Editing a minibinder against a bacterial XRE-family transcriptional regulator

Our target was a bacterial transcriptional regulator of the XRE family: MTVDYETSSGNVFADLGLDNADELFIRAQLGIQVFKIIRERNLTQKDAAELLGIKQPEVSAIMCGKFDRFSQERLIGFLNRLEQKVVIQVSPHLEGEPYQHVAIS

And here was our starting minibinder, 72 residues long: EEEIEEKIEEILEIIEKFLGEPFQFVWSEKSPNIYFFSGKKGIKIKLNKSEFEKLKEKLKKKFKNGVFIFEI

Modelled complex:
Amino acid sequence: MTVDYETSSGNVFADLGLDNADELFIRAQLGIQVFKIIRERNLTQKDAAELLGIKQPEVSAIMCGKFDRFSQERLIGFLNRLEQKVVIQVSPHLEGEPYQHVAIS
Amino acid sequence: EEEIEEKIEEILEIIEKFLGEPFQFVWSEKSPNIYFFSGKKGIKIKLNKSEFEKLKEKLKKKFKNGVFIFEI
């Protein structure tokens, strides 16, 4: 049986028709970076909690990908505590691009 | 059952081919499509709840370090 699939628009939350799709997508992208750094550094959940200034259940939520529980502000703060610089660039909107996106370098 | 298992295995092959780790997927009972994305790439596959639950278990087993599930 051949599975039917389609390439998405690049923002899965928009494809689902969610009202806050752009905001959710940004949280997901930032949250993935927090997750990656915790895994790359082999932090225990206890050590990650102390480093991020949060409780272990919240670290567990991050490790399970529940990034919609955290505001963009909180996720940026987590990245800063993990010694990551976050740069926000504002430029004129060009036709055919999203109004917001996250670029990871 | 045998058809479902074959579908899930085919989906796993698609994931390995098109997506790097870590990746996220989103599923909603209101709109039973599952989405896989890593960065800006995404793939949409239509699944019912039974298929989704089976896929979820296999994904966690195969890709321990980069599978995230949003159930909405």

Let's look at the site. It took in the target's extended N-terminus, with a short strand from Y5 to T7, a largely hydrophobic helical surface including V12, F13, L16, F25 and I32, and a patch around C64. The starting design had no reliably predicted placement on it. Every structure and outcome here was computed, and none was checked by experiment. Each trial edited the best binder so far, which I'll call the template.

Trial 1. The E10Y, P22Q, Q24F and N65W variant, modelled in complex with the target, was seemingly no different as a binder. Despite new aromatic rings in the first helix, the first strand and a loop, it still found no definite pose. The starting design remained the template.

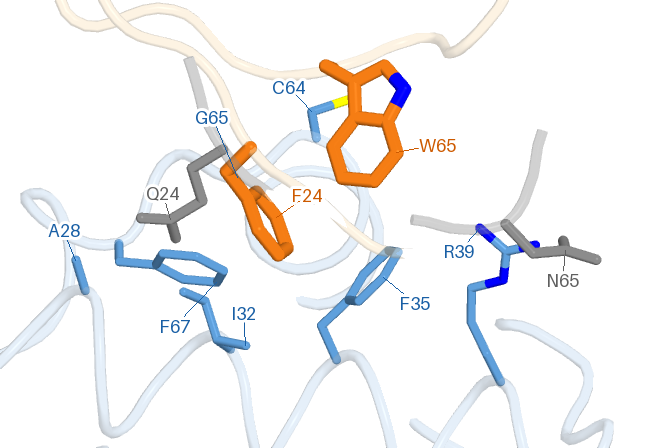
Q24F and N65W near target I32, F35 and C64, with old side chains gray, new ones orange and target residues blue. Dashes in these pictures mark polar contacts in a single prediction; the description keeps to bonds found in a majority of the models.

Trial 2. The model suggested that Y35W, in the second strand, left affinity higher than before. The binder now took a definite position, with W35 against target T7, S8, V12, D15 and L16. The larger indole ring probably filled the space between the target's strand and helix better than tyrosine could. This edit was carried forward.

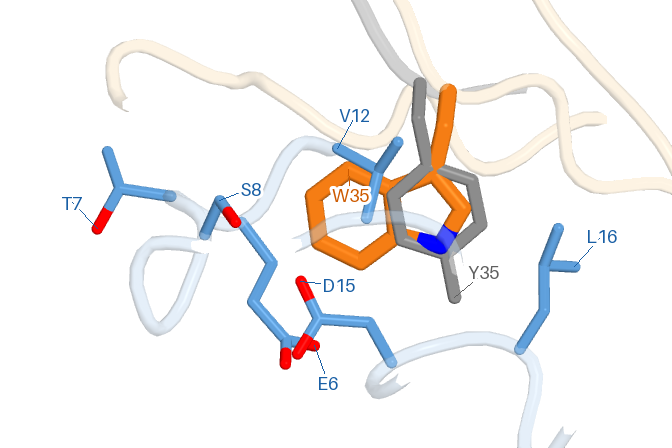
Y35W among target T7, S8, V12, D15 and L16.

Trial 3. Judged against the template, K7L, P22I, K44H and K46E were predicted to confer greatly diminished binding. In the binder's third strand, K44 and K46 had formed salt bridges with target E6, while binder K7 had touched target M1, and binder P22 target I32 and K36. No reliable pose survived. A glutamate facing acidic target D4 and E6 may have been repelled, though that edit was never isolated.

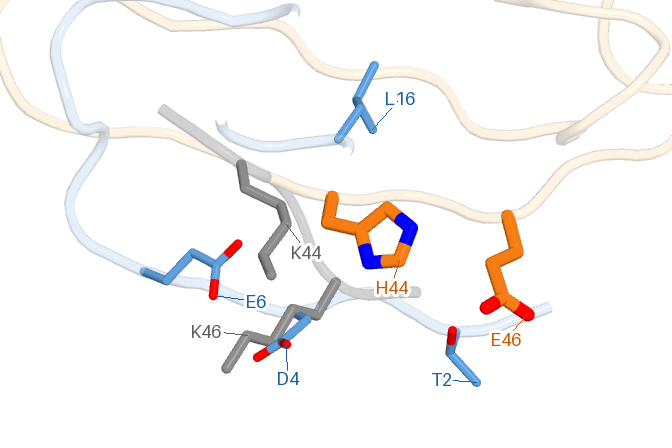
K44H and K46E beside target D4 and E6.

Trial 4. Binding-wise, the S31K variant was predicted to be impaired. This loop serine had made no lasting contact with the target, yet with lysine there the binder's placement became uncertain. The contacts don't tell us why.

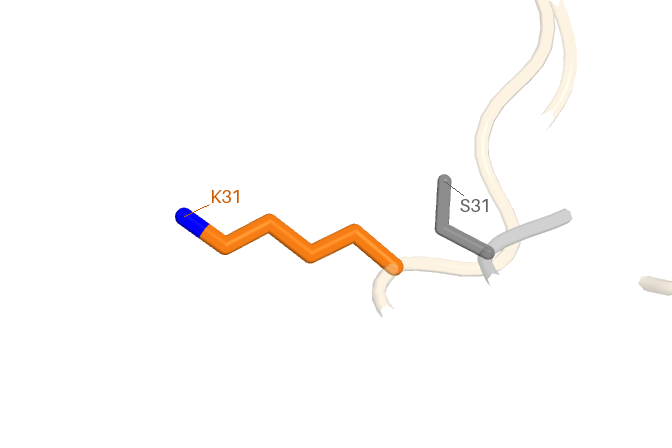
S31K, laid onto the template's pose, with no target residue near enough to draw.

Trial 5. The E10V, Q24V, W35R and F37L variant, modelled with the target, was seemingly a far weaker binder. Binder E10 had rested on target M1 and V3, binder Q24 on target I32, and binder F37 on target V12, F13, F25 and A28. The variant could not be placed with confidence, plausibly because the second strand had lost the rings of both W35 and F37.

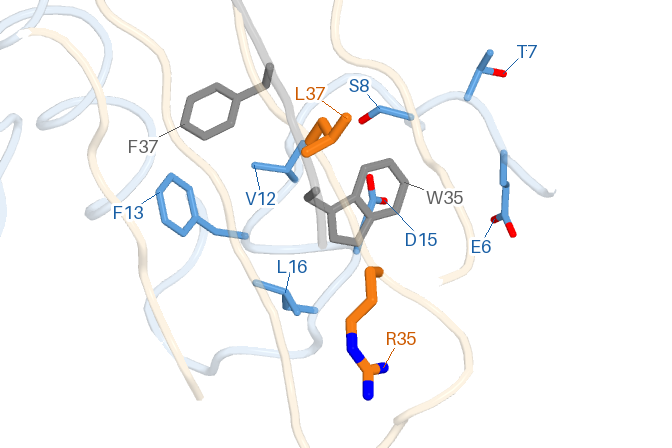
W35R and F37L, laid onto the template's pose, near target V12, F13, D15 and L16.

Trial 6. The model suggested that E10D, F37W and E71D left affinity much lower than before. The acidic edits shortened binder E10, which had met the target's N-terminus, and binder E71, which had no regular partner. The pose became unreliable. Perhaps tryptophan was too bulky for the space beside target V12 and F13, but the other edits could have contributed.

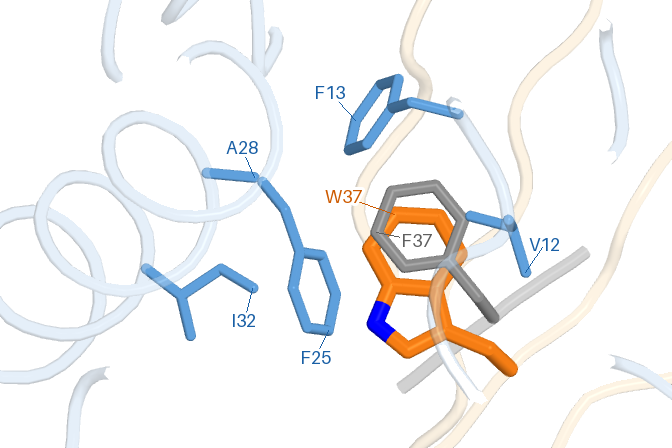
F37W beside target V12, F13, F25 and A28.

Trial 7. Against the template, K44H, N65Y and I69G conferred diminished binding in the prediction. Binder K44 had paired with target E6, binder N65 had only grazed target K66, and binder I69 had stayed clear. No dependable pose emerged. Glycine may have loosened the fourth strand, although the contacts cannot settle that.

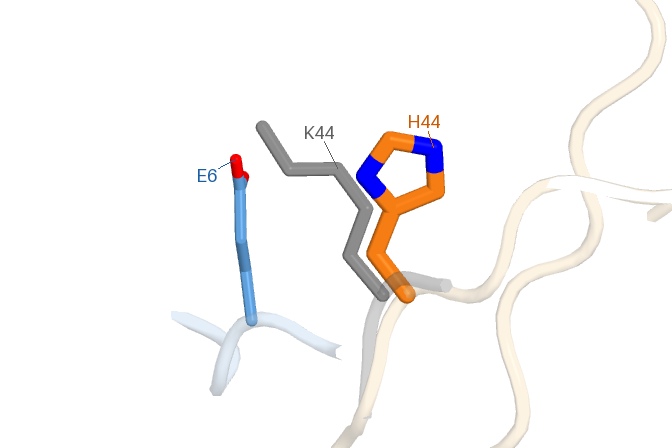
K44H next to target E6.

Trial 8. As for binding, the K7L, Q24A, K40E and I43V variant was computed to be impaired. Binder K7, Q24 and I43 had leaned on target M1, I32 and Y5 respectively, while binder K40 had just brushed target S8, G10 and F25. Trimming side chains or reversing that loop's charge might explain why the pose was lost.

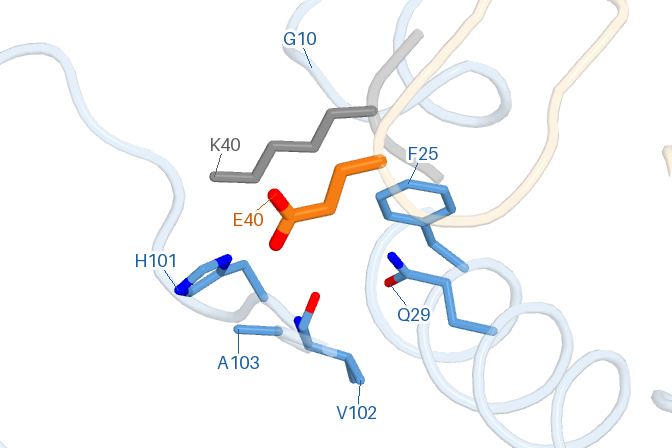
K40E near target G10, F25 and Q29.

Trial 9. The F18I, F37I, K64M and E71R variant, modelled in the complex, appeared to be a much weaker binder. Of the replaced residues, only F37 had been substantially engaged, and the variant had no clear placement. I suspect that branched isoleucine could not match a flat ring against target F13 and F25, though it was one edit among four.

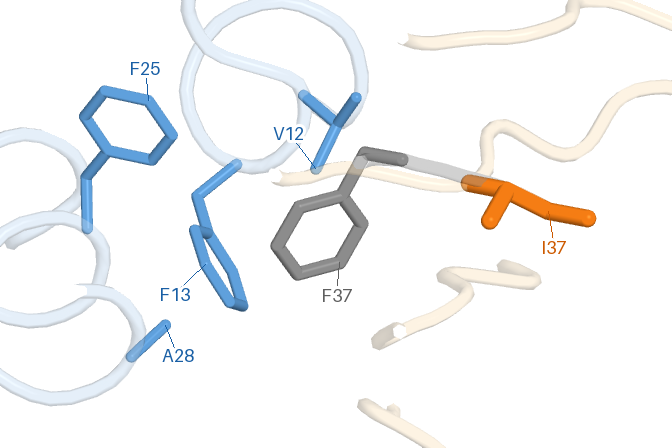
F37I, laid onto the template's pose, among target V12, F13, F25 and A28.

Trial 10. According to the model, K44G and V67A left affinity higher than before. Binder G44 gave up the salt bridge to target E6 but kept the backbone hydrogen bond, which needs no side chain. Binder A67 lost a faint contact with target C64 and G65. Elsewhere, binder I14 reached target Y5 and binder E10 hydrogen-bonded to the backbone of target V3, while binder K46 lost its hold on target D4 and its salt bridge. A closer fit of the first helix may have outweighed those losses. Both edits were kept.

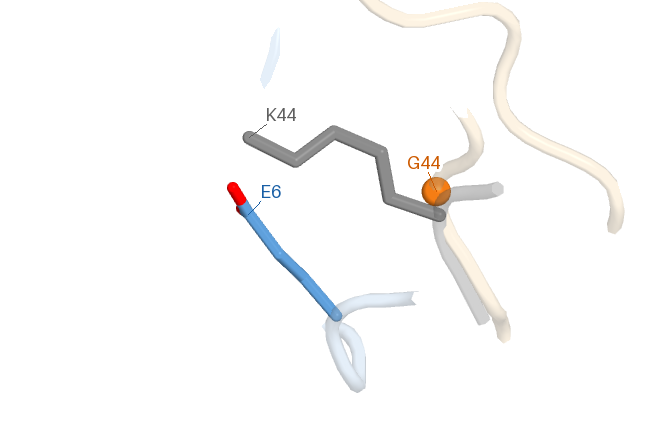
K44G next to target E6.

Trial 11. Compared with the new template, I14V, W35L and K40H were predicted to confer sharply diminished binding. Binder I14 had lain against target V3 and Y5, binder K40 against target G10 and F25, and binder W35 had bridged the target's strand and helix. No trustworthy pose remained. Leucine was probably too small to cover that surface, though the other edits may also have mattered.

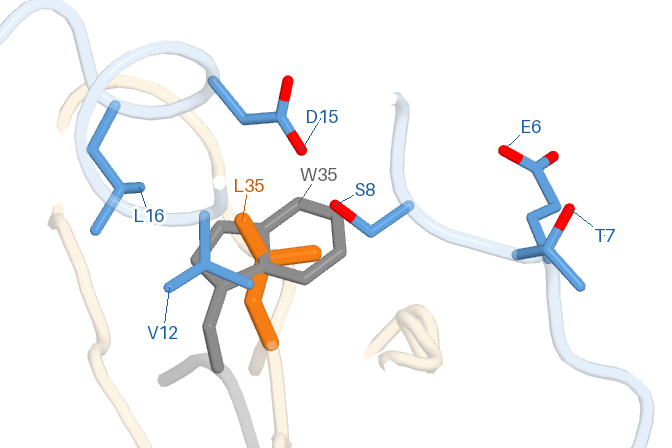
W35L among target E6, T7, S8, V12, D15 and L16.

Trial 12. Binding-wise, the S31K, N33K and I72P variant was predicted to be improved. At binder position 33, in the second strand, a hydrogen bond to target E6 became a salt bridge, and binder K46 regained its backbone bond with target D4. These gains may have offset the loss of contact from binder positions 31 and 72 to target L16 and F13. All three edits went forward, including S31K, which alone had hurt an earlier template.

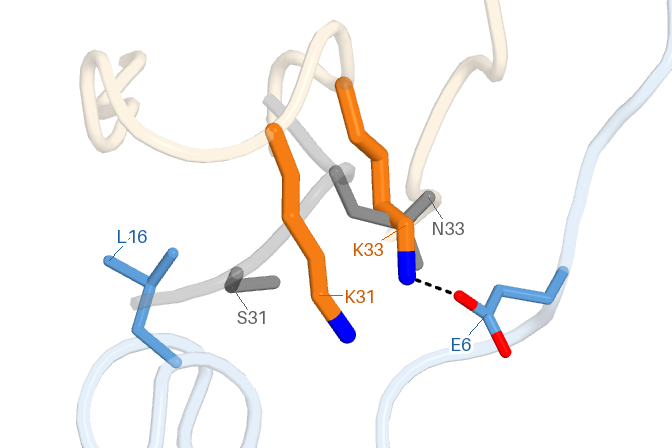
N33K and S31K with target E6 and L16.

Trial 13. The E3D, F37D and A67L variant, as modelled, was seemingly a far weaker binder. Where binder F37 had covered target V12, F13, F25 and A28, aspartate reached only V12, and a charge in that oily patch was probably costly. Binder L67 also lost the backbone bond that alanine had by then formed with target C64, while binder D3 merely skimmed target M1.

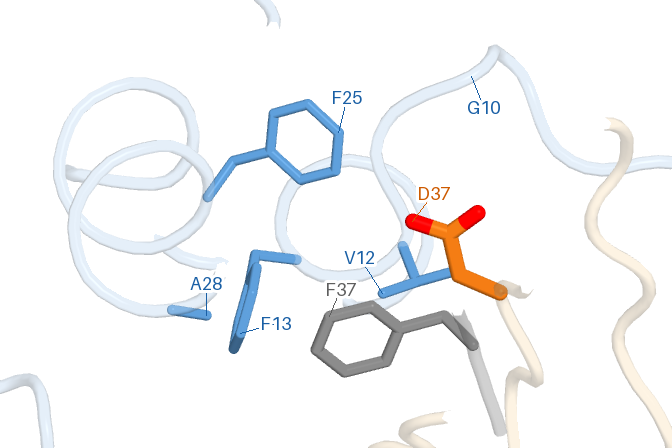
F37D facing target V12, F13, F25 and A28.

Trial 14. The model suggested that E1M, F23E, K33I and E71Y raised affinity. Previously idle positions joined the interface: binder E23, in the first strand, met target I32 and formed a salt bridge with target K36, and binder Y71, in the fourth, settled onto hydrophobic target F13, L18 and L24. Either could have paid for binder I33 trading the salt bridge with target E6 for simple packing, and for binder P22 losing its contacts. Binder M1 stayed uninvolved. All four edits entered the template.

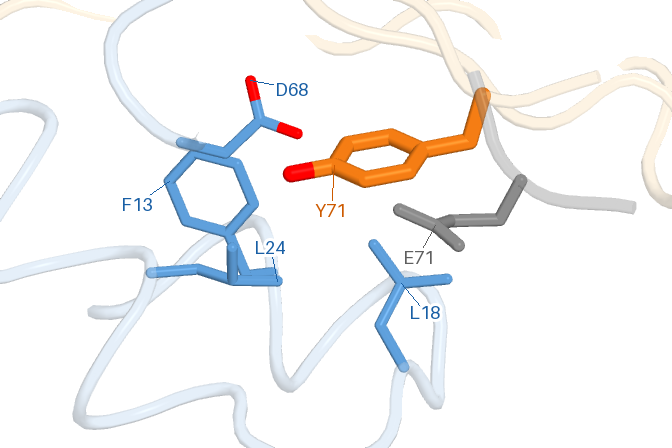
E71Y near target F13, L18 and L24, with the old binder laid onto the new pose.

Trial 15. Judged against that template, K7Y and G66V conferred greatly diminished predicted binding. In the first helix, binder Y7 kept contact with target V3 but lost target M1. Binder G66 had lightly touched target F35 and M63 to G65, whereas valine brushed only F35. Binder K46 also came away from target D4. Valine may have strained a loop shape that glycine allowed.

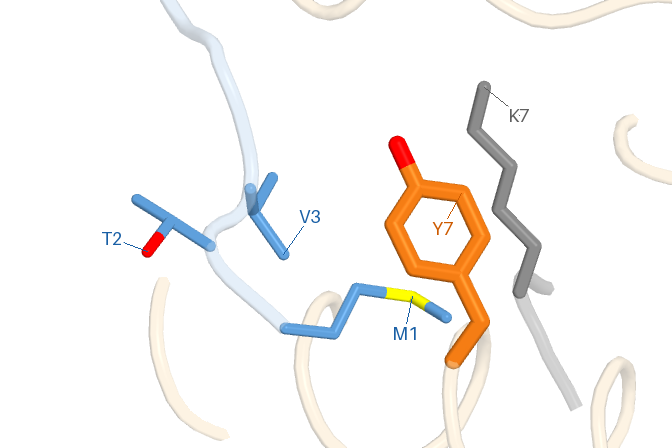
K7Y beside target M1, T2 and V3.

Trial 16. In terms of binding, the Q24F, W35Y and Y71E variant was predicted to be badly impaired. Binder F24 spread from target I32 onto target V12, F13, F25 and A28. But binder Y35, despite a hydrogen bond to target E6, lost target T7 and S8, binder E71 left its hydrophobic patch, and binder F37 lost target F13. The new ring apparently could not compensate, and the template stood.

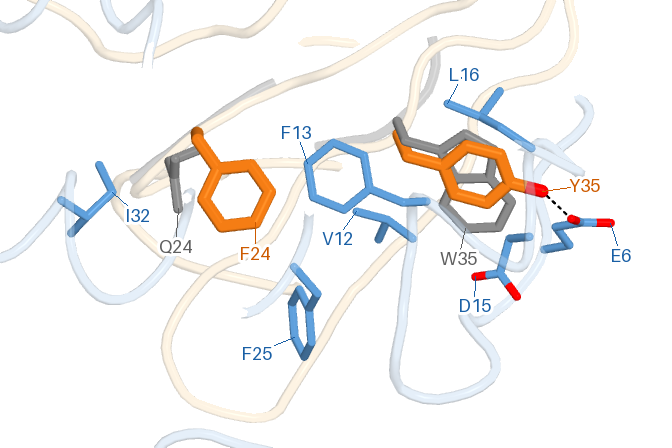
W35Y and Q24F with target E6, V12, F13, L16, F25 and I32.

So the best design came from trial 14, with a confidently modelled interface and far better predicted binding than the start. It carried E1M, F23E, S31K, N33I, Y35W, K44G, V67A, E71Y and I72P: MEEIEEKIEEILEIIEKFLGEPEQFVWSEKKPIIWFFSGKKGIGIKLNKSEFEKLKEKLKKKFKNGAFIFYP

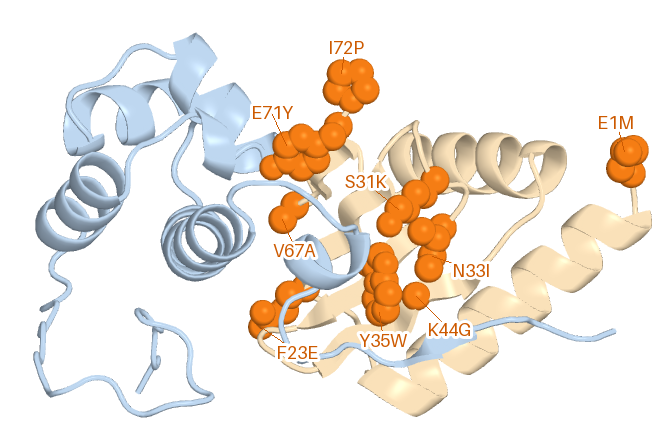
The final complex, with the target pale blue, the binder pale orange and side chains that differ from the start as orange spheres.

What, then, did this target want? The predictions favored aromatic side chains on its hydrophobic helical surface: tryptophan at binder position 35, the only gain traced to a single edit, phenylalanine at 37 and, less certainly, tyrosine at 71. They favored backbone pairing of binder G42, G44 and K46 with target S8, E6 and D4, for which position 44 needed no side chain. Around that core, the best model had aliphatic binder I11 and I14 against target V3, and complementary charges, with binder K46 facing target E6 and binder E23 facing target K36.

The warnings came from combined edits, so hold them more loosely. The predictions disfavored replacing binder W35 or F37, even with another aromatic residue, putting an acid at binder position 37 or 46, and adding bulk at binder positions 66 and 67.